The target is a PA2169 family four-helix-bundle protein from Paraglaciecola, or possibly one domain of it. Its site is mainly a helical stretch and the adjoining loops, and the binder is a 94-residue minibinder.

Target sequence: MSNPNHVEKVSSIIKVLNGGIEFYSDATEKVEPQSIKTVFQQMINDKQAAITTLQPFAVAEKGEHEDDSAVAVDIRNMHTKVISSLTSNSDHTFVSQLEEVEDKILAELRDALKEDQSAACTMALNKVLTDMKRNHDQMRALQKSTA

Starting binder: SYLERLVDAFSEFMRAVETAELSELRPLVRRFVDALERIARDEGYDVYDILREFYFFMRLAFFSMRLSRAGERIMRRVLELIAAELERLKRESQ

Structure prediction before any mutation:
């Protein structure tokens, strides 16, 4: 089976990067230490650069993905996660949740690299993966230091 | 305690959402916000700040979790309705 382009994966990555930018922007207003706010701004800037690098390879999204049905399980899992977040230390909680966003970004990038991509797209994806690995490691360290 | 009251109100809301149709979500969200307003008034807090915090963590959970298509539709609508309530509360405070 041959696919002409797997640019739908790049568009998905750009969506996740934009989501990340939104969450870091919101969290910057909520955390207190200036040192944490500075890290969040760096994450925003690095993700903006990643989007710019990937933009040439993106097209309009049209893909569907399979669902595993379990509405009640979904809602209960959401419920539990929100309660856990509300009952925790607020700076550490924001950092921990944003570290999970970094995990999602890395997973999307690795999945895209498993697909057939043009050489140029592969190079762009690998550059972004390197930059996002650095972001992830930085957020993991921040998570530990705010514990 | 105050936190326990917030958790109880949210839990009642989320349990109702588990079995709700899309058309039933608006009155459920309204009932949740009403409960938060009462708790906030009793404890001397700003309901806008309380609801905004719930909204933030609900959005993060929605973004980071893999939901079924049906679960996604329900929660997206809930988030839209909560955002509308936040807009209303912000306007009323001006």
């Amino acid at each position: 089976m041959s696919n002409p382009n797997h640019v739908e994966k790049v568009s998905s990555i750009i969506k996740v990067l934009n989501g990340g930018i939104e969450f870091y922007s919101d969290a910057t207003e909520k955390v207190e230490p200036q040192s944490i706010k500075t890290v969040f701004q760096q994450m925003i800037n690095d993700k903006q650069a990643a989007i710019t690098t990937l933009q040439p390879f993106a097209v309009a999204e049209k893909g569907e993905h399979e669902d595993d049905s379990a509405v009640a399980v979904d809602i209960r899992n959401m419920h539990t996660k929100v309660i856990s977040s509300l009952t925790s230390n607020s700076d550490h909680t924001f950092v921990s949740q944003l570290e999970e966003v970094e995990d999602k970004i890395l997973a999307e990038l690795r999945d895209a690299l498993k697909e057939d991509q043009s050489a140029a797209c592969t190079m762009a994806l690998n550059k972004v993966l390197t930059d996002m690995k650095r972001n992830h490691d930085q957020m993991r360290a921040l998570q530990k230091s705010t514990a | 305690s105050y936190l326990e009251r917030l958790v109880d109100a949210f839990s009642e809301f989320m349990r109702a959402v588990e079995t709700a149709e899309l058309s039933e979500l608006r009155p459920l969200v309204r009932r949740f916000v009403d409960a938060l307003e009462r708790i906030a008034r009793d404890e001397g807090y700003d309901v806008y700040d309380i609801l905004r915090e719930f909204y933030f963590f609900m959005r993060l959970a929605f973004f980071s979790m893999r939901l079924s298509r049906a679960g996604e539709r329900i929660m997206r609508r809930v988030l839209e309705l909560i955002a509308a309530e936040l807009e209303r509360l912000k306007r009323e405070s001006q």

The site offers greasy side chains (I75, M78, V82, I83, L86) among polar ones (D74, R76, H79, K81). The binder meets it with its first, third and fourth helices and the loop joining the last two. All structures and binding effects here come from computation, not experiment. Each mutant is compared with the working design, the best so far, and its substitutions, all in the binder, carry forward only if it does better.

How would you describe the impact of F56I, L60Q and S68I on binding? Negative, the prediction says. F56 and L60, in the third helix, have no steady hold on the target, but loop residue S68 hydrogen-bonds to the target's D74 through both side chain and backbone. Isoleucine has no hydroxyl to offer, which may contribute, though the mutant cannot be placed reliably and the blame cannot be divided.

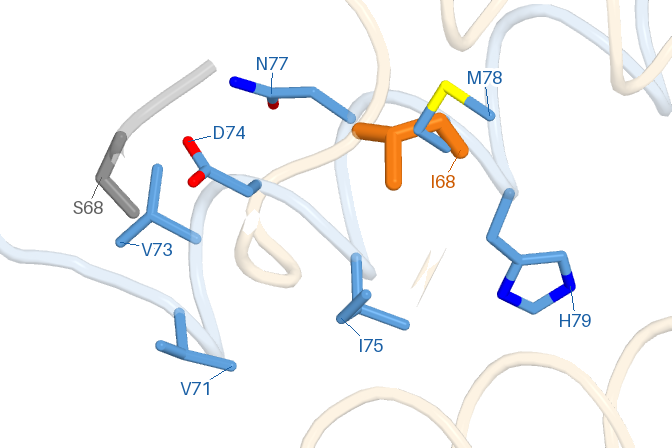
S68I laid onto the earlier pose near the target's V71, D74 and N77, with the old side chain gray, the new one orange and target residues blue. Only one of the repeated predictions is pictured each time, with dashes for its possible hydrogen bonds; a bond that most other predictions lack is treated as absent in the text.

Do L3Y and F10N strengthen the binder's hold? No, predicted binding gets weaker. In the first helix, L3 rests on the target's T87 and F10 covers its H79, V82 and I83. The mutant's position is uncertain, but a small, polar asparagine would plausibly cover that patch poorly. The bulkier Y3 could also be involved.

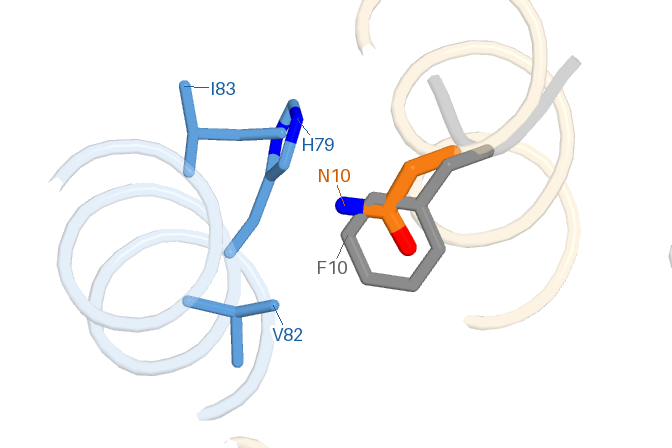
F10N beside the target's H79, V82 and I83.

Do F63L and L67F leave the target bound more firmly? No, about as firmly, as modelled. Position 63, in the third helix, goes from no steady contact to touching the target's G19. Loop position 67 leans on the target's D74 with either side chain, so the ring finds no new partner.

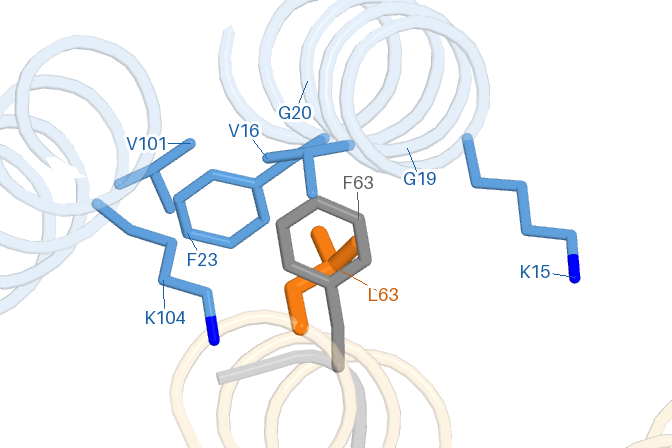
F63L near the target's V16, G19 and F23.

Is the effect of E18R, F57V and R69Y on predicted affinity positive, negative or null? Negative. The first helix's E18 touches the target's I75 and forms a salt bridge with its R76, so an arginine here would face a like charge. The third helix's F57 lies against the target's S85 and L86, while the binder's R69 has no steady partner. Charge reversal is a reasonable suspect, but no dependable pose emerges to check it.

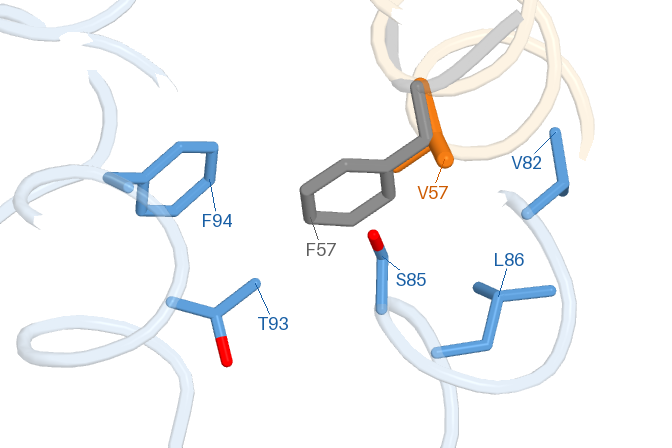
F57V laid onto the earlier pose, facing the target's V82, S85 and L86.

Is the F56M, R59Q mutant a gain or a loss? Seemingly neither, with predicted binding about level. These third-helix positions start without steady contacts. Now M56 reaches the target's D26, K30 and F94, and Q59 hydrogen-bonds to its E22. The binder's L3 and F57 also pick up the target's L86 and V82, respectively. A wider footprint need not score as a better one.

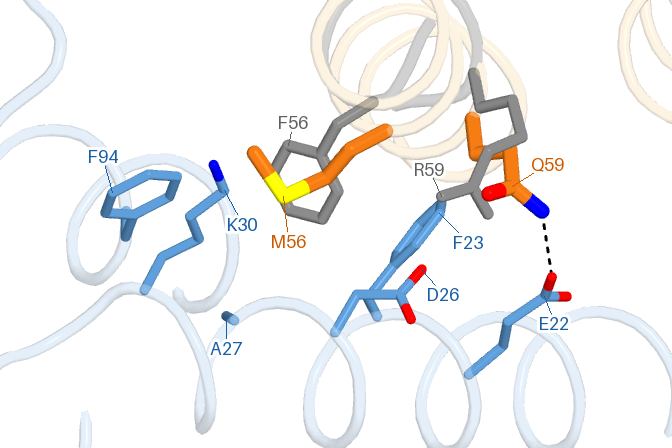
F56M and R59Q near the target's E22, D26, K30 and F94.

What impact do F10I, A61I and F63L have on binding? Negligible, by the prediction. I10 keeps the target's I83 but gives up H79 and V82. In the third helix, I61 adds the target's V82 to the M78 and K81 that alanine touches, and L63 reaches its V16, G19, F23 and V101. Elsewhere, the binder's L67 gains the target's M78 and F54 loses its L86. Gains and losses may cancel.

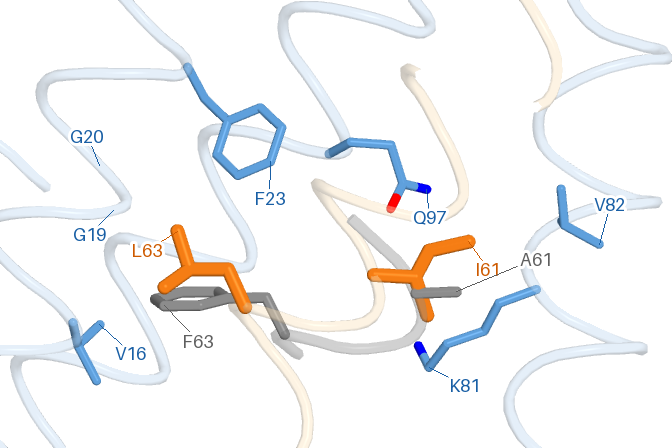
A61I and F63L with the target's V16, G19, F23, K81 and V82.

Do F57I, R59W and A70I tighten the binder's grip? No, it is predicted to be far weaker. The ring against the target's S85 and L86 becomes a branched side chain, while bulk arrives at R59, which has no steady contact, and at the fourth helix's A70, which only grazes the target's D67 and V71. Crowding is conceivable, but the complex is too uncertain to show a cause.

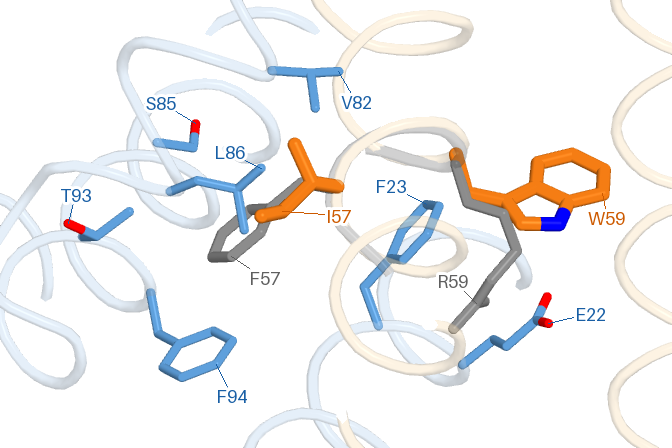
F57I and R59W laid onto the earlier pose near the target's E22, F23, S85 and L86.

Is the target held more firmly with F10K and S68Y? No, far less firmly in the model, which finds no trustworthy placement. Lysine brings a charge to where F10 covers the target's H79, V82 and I83, and tyrosine puts a large ring where a small serine bonds to its D74. Either could be costly.

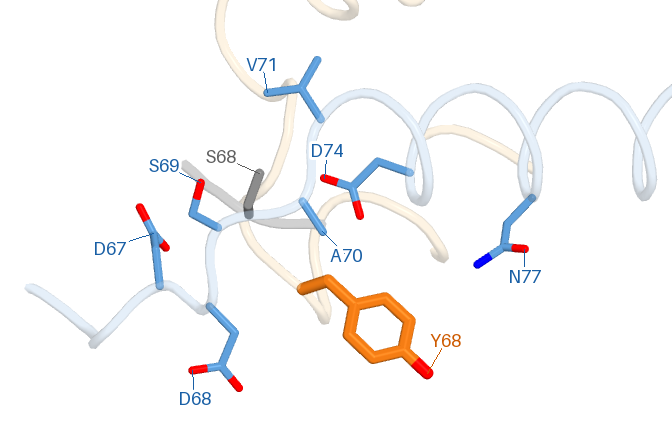
S68Y laid onto the earlier pose among the target's D68, S69, V71 and D74.

Do V7I and F54L have a positive, negative or null effect on computed affinity? Essentially null. Position 7, in the first helix, still meets the target's I83, and position 54, in the third, still meets its L86, as suits swaps between hydrophobic residues. Other contacts shuffle: the binder's R52 gains a salt bridge to the target's E29, for instance, while M14 loses the target's M78.

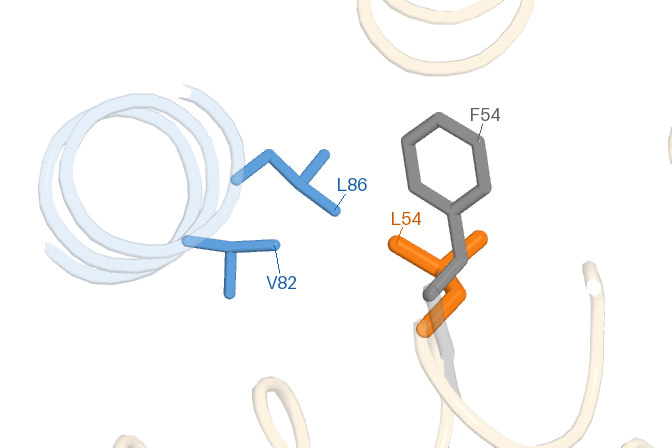
F54L beside the target's V82 and L86.

Would you call D46S with L67M a gain or a loss? A wash, according to the prediction. Loop position 46 has no steady target contact either way. The flexible M67 keeps the target's D74 and adds M78, and the binder's F57 gains the target's V82, without evident benefit.

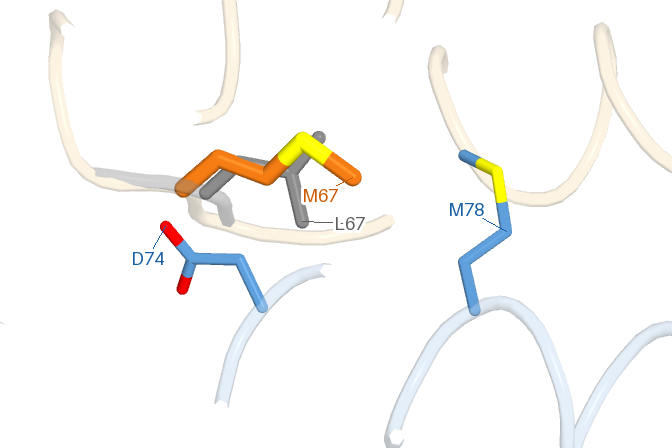
L67M beside the target's D74 and M78.

How would you describe the impact of F10M, F56V and L67Y? Strongly negative, as computed. Methionine replaces the ring over the target's H79, V82 and I83, tyrosine replaces the leucine beside its D74, and position 56 starts with no steady partner. Earlier mutants tolerate I10 and F67, so neither losing the first ring nor adding the second is explanation enough. With no reliable pose, the cause stays open.

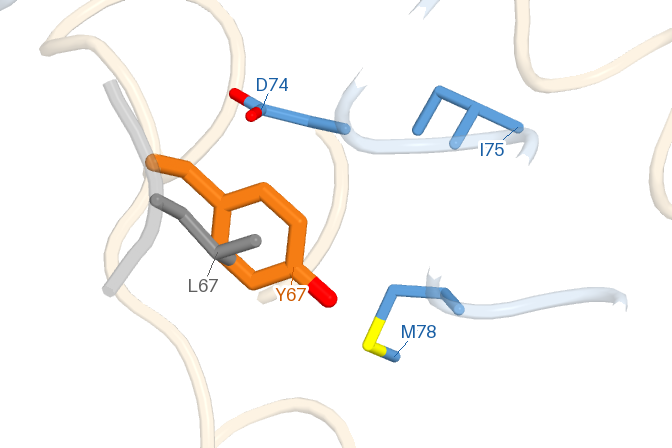
L67Y laid onto the earlier pose near the target's D74, I75 and M78.

Do V7I, L28A and L60V strengthen the hold? No, predicted binding stays roughly where it is. I7 meets the target's I83 just as valine does, and positions 28 and 60, in the second and third helices, have no steady target contact before or after. The binder's F57 again picks up the target's V82.

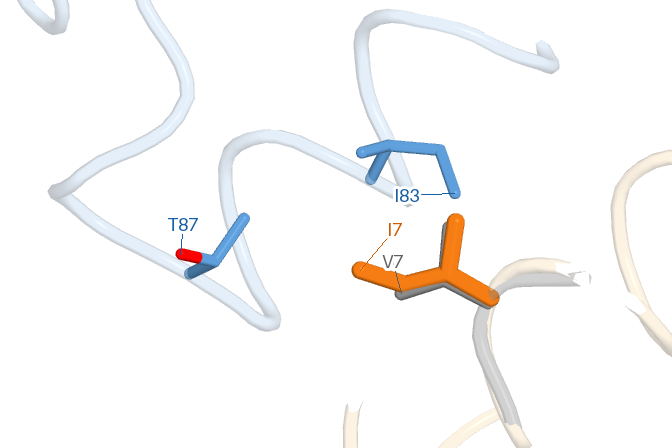
V7I near the target's I83 and T87, with the old binder laid onto the new pose.

I'm curious whether V7I and G71S leave the target bound more firmly. Yes, more firmly, the model suggests. At the start of the fourth helix, the binder's G71 only brushes the target's V71 and D74, whereas serine sits against D74 and hydrogen-bonds to it. I7 keeps the target's I83, and L3 loses its T87. A small hydroxyl suits a carboxylate, and V7I has appeared in mutants that changed little, so the new bond is a plausible reason, though G71S is not tested alone. Both substitutions enter the working design.

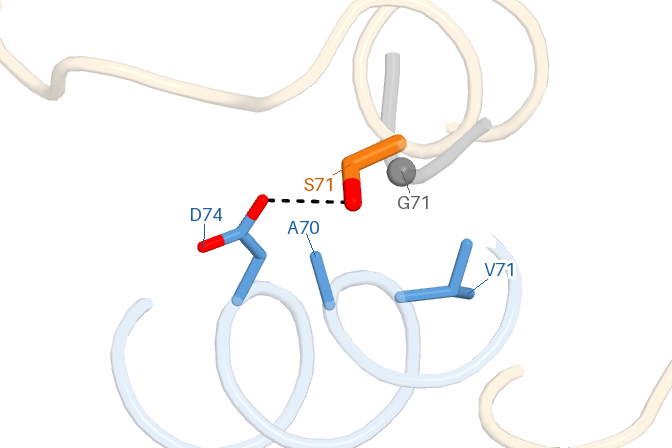
G71S beside the target's A70, V71 and D74.

Is the effect of E53R, F57K and L67P on predicted affinity positive, negative or null? Positive, and large. In the working design, the third helix's E53 touches the target's L86 and hydrogen-bonds to N89, while F57 spans its V82, S85, L86, T93 and F94. Now R53 merely skims L86, K57 keeps V82 and L86, presumably through its hydrocarbon stem, and P67 just grazes the target's S69 and D74.

The binder also shifts. Its F54 gains the target's V82, F62 gains M78 and M65 gains D74, while its F56 and R59 let go of the target's A27, F94 and E22. Proline may stiffen the loop, and the new seating may suit the main helix better, but no substitution can be credited alone. All three join the working design.

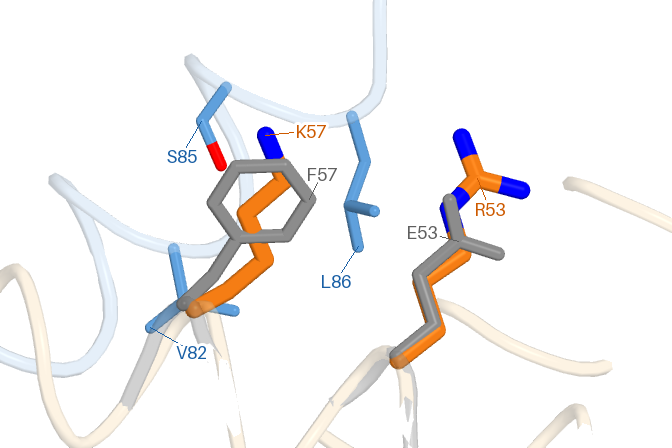
F57K and E53R near the target's V82, S85 and L86, with the old binder laid onto the new pose.

Is the K57L, P67M, M75I mutant a gain or a loss? A heavy loss in predicted binding. L57 adds the target's S85 to V82 and L86, and M67 settles against its D74 and M78. In the fourth helix, shortening the binder's M75 keeps the target's I75 and M78 but loses D74. The pose moves again: the binder's M65 also leaves D74, and its R52 nears the target's like-charged K30. This rearrangement may outweigh the added hydrophobic contact, and the mutant is dropped.

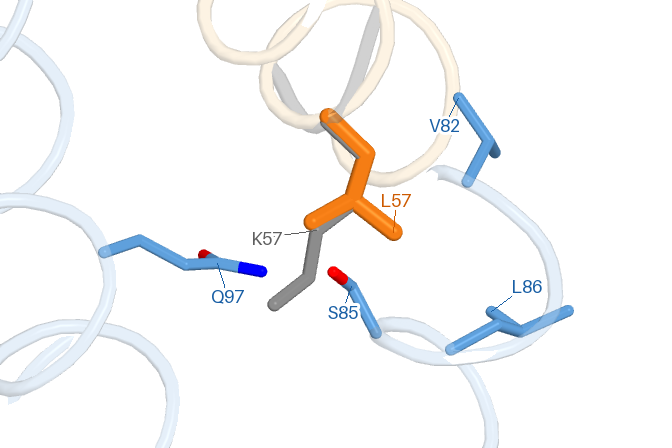
K57L near the target's V82, S85 and L86, with the old binder laid onto the new pose.

The best design carries V7I, E53R, F57K, L67P and G71S. It is predicted to bind far better than the start, with a confidently modelled interface.

Final binder: SYLERLIDAFSEFMRAVETAELSELRPLVRRFVDALERIARDEGYDVYDILRRFYFKMRLAFFSMRPSRASERIMRRVLELIAAELERLKRESQ

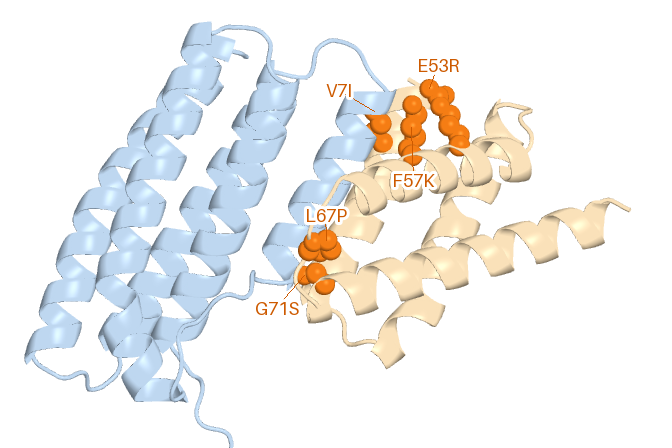
The final complex, with the target pale blue, the binder pale orange and side chains that differ from the start as orange spheres.

For this target, the predictions favor hydrophobic cover along the main helix. The binder's V17, M14 and M75 gather around the target's I75 and M78; A61, F62 and M65 also meet M78; and I7, F10 and F54 cover V82, I83 and L86 between them. Polar partners complete the fit: the binder's acidic E18 for the target's R76, S11 for H79, and the small hydroxyl-bearing S68 and S71 around D74. K57 and P67 are favored as a set with R53.

The predictions argue against polar or charged residues at binder position 10, bulk at 68, a positive charge at 18 and valine or isoleucine at 57, though each is seen only alongside other substitutions. Extra contacts toward the target's G19, F23 and K30 bring no clear computed benefit, so the seating on the main helix appears to matter more than the size of the footprint.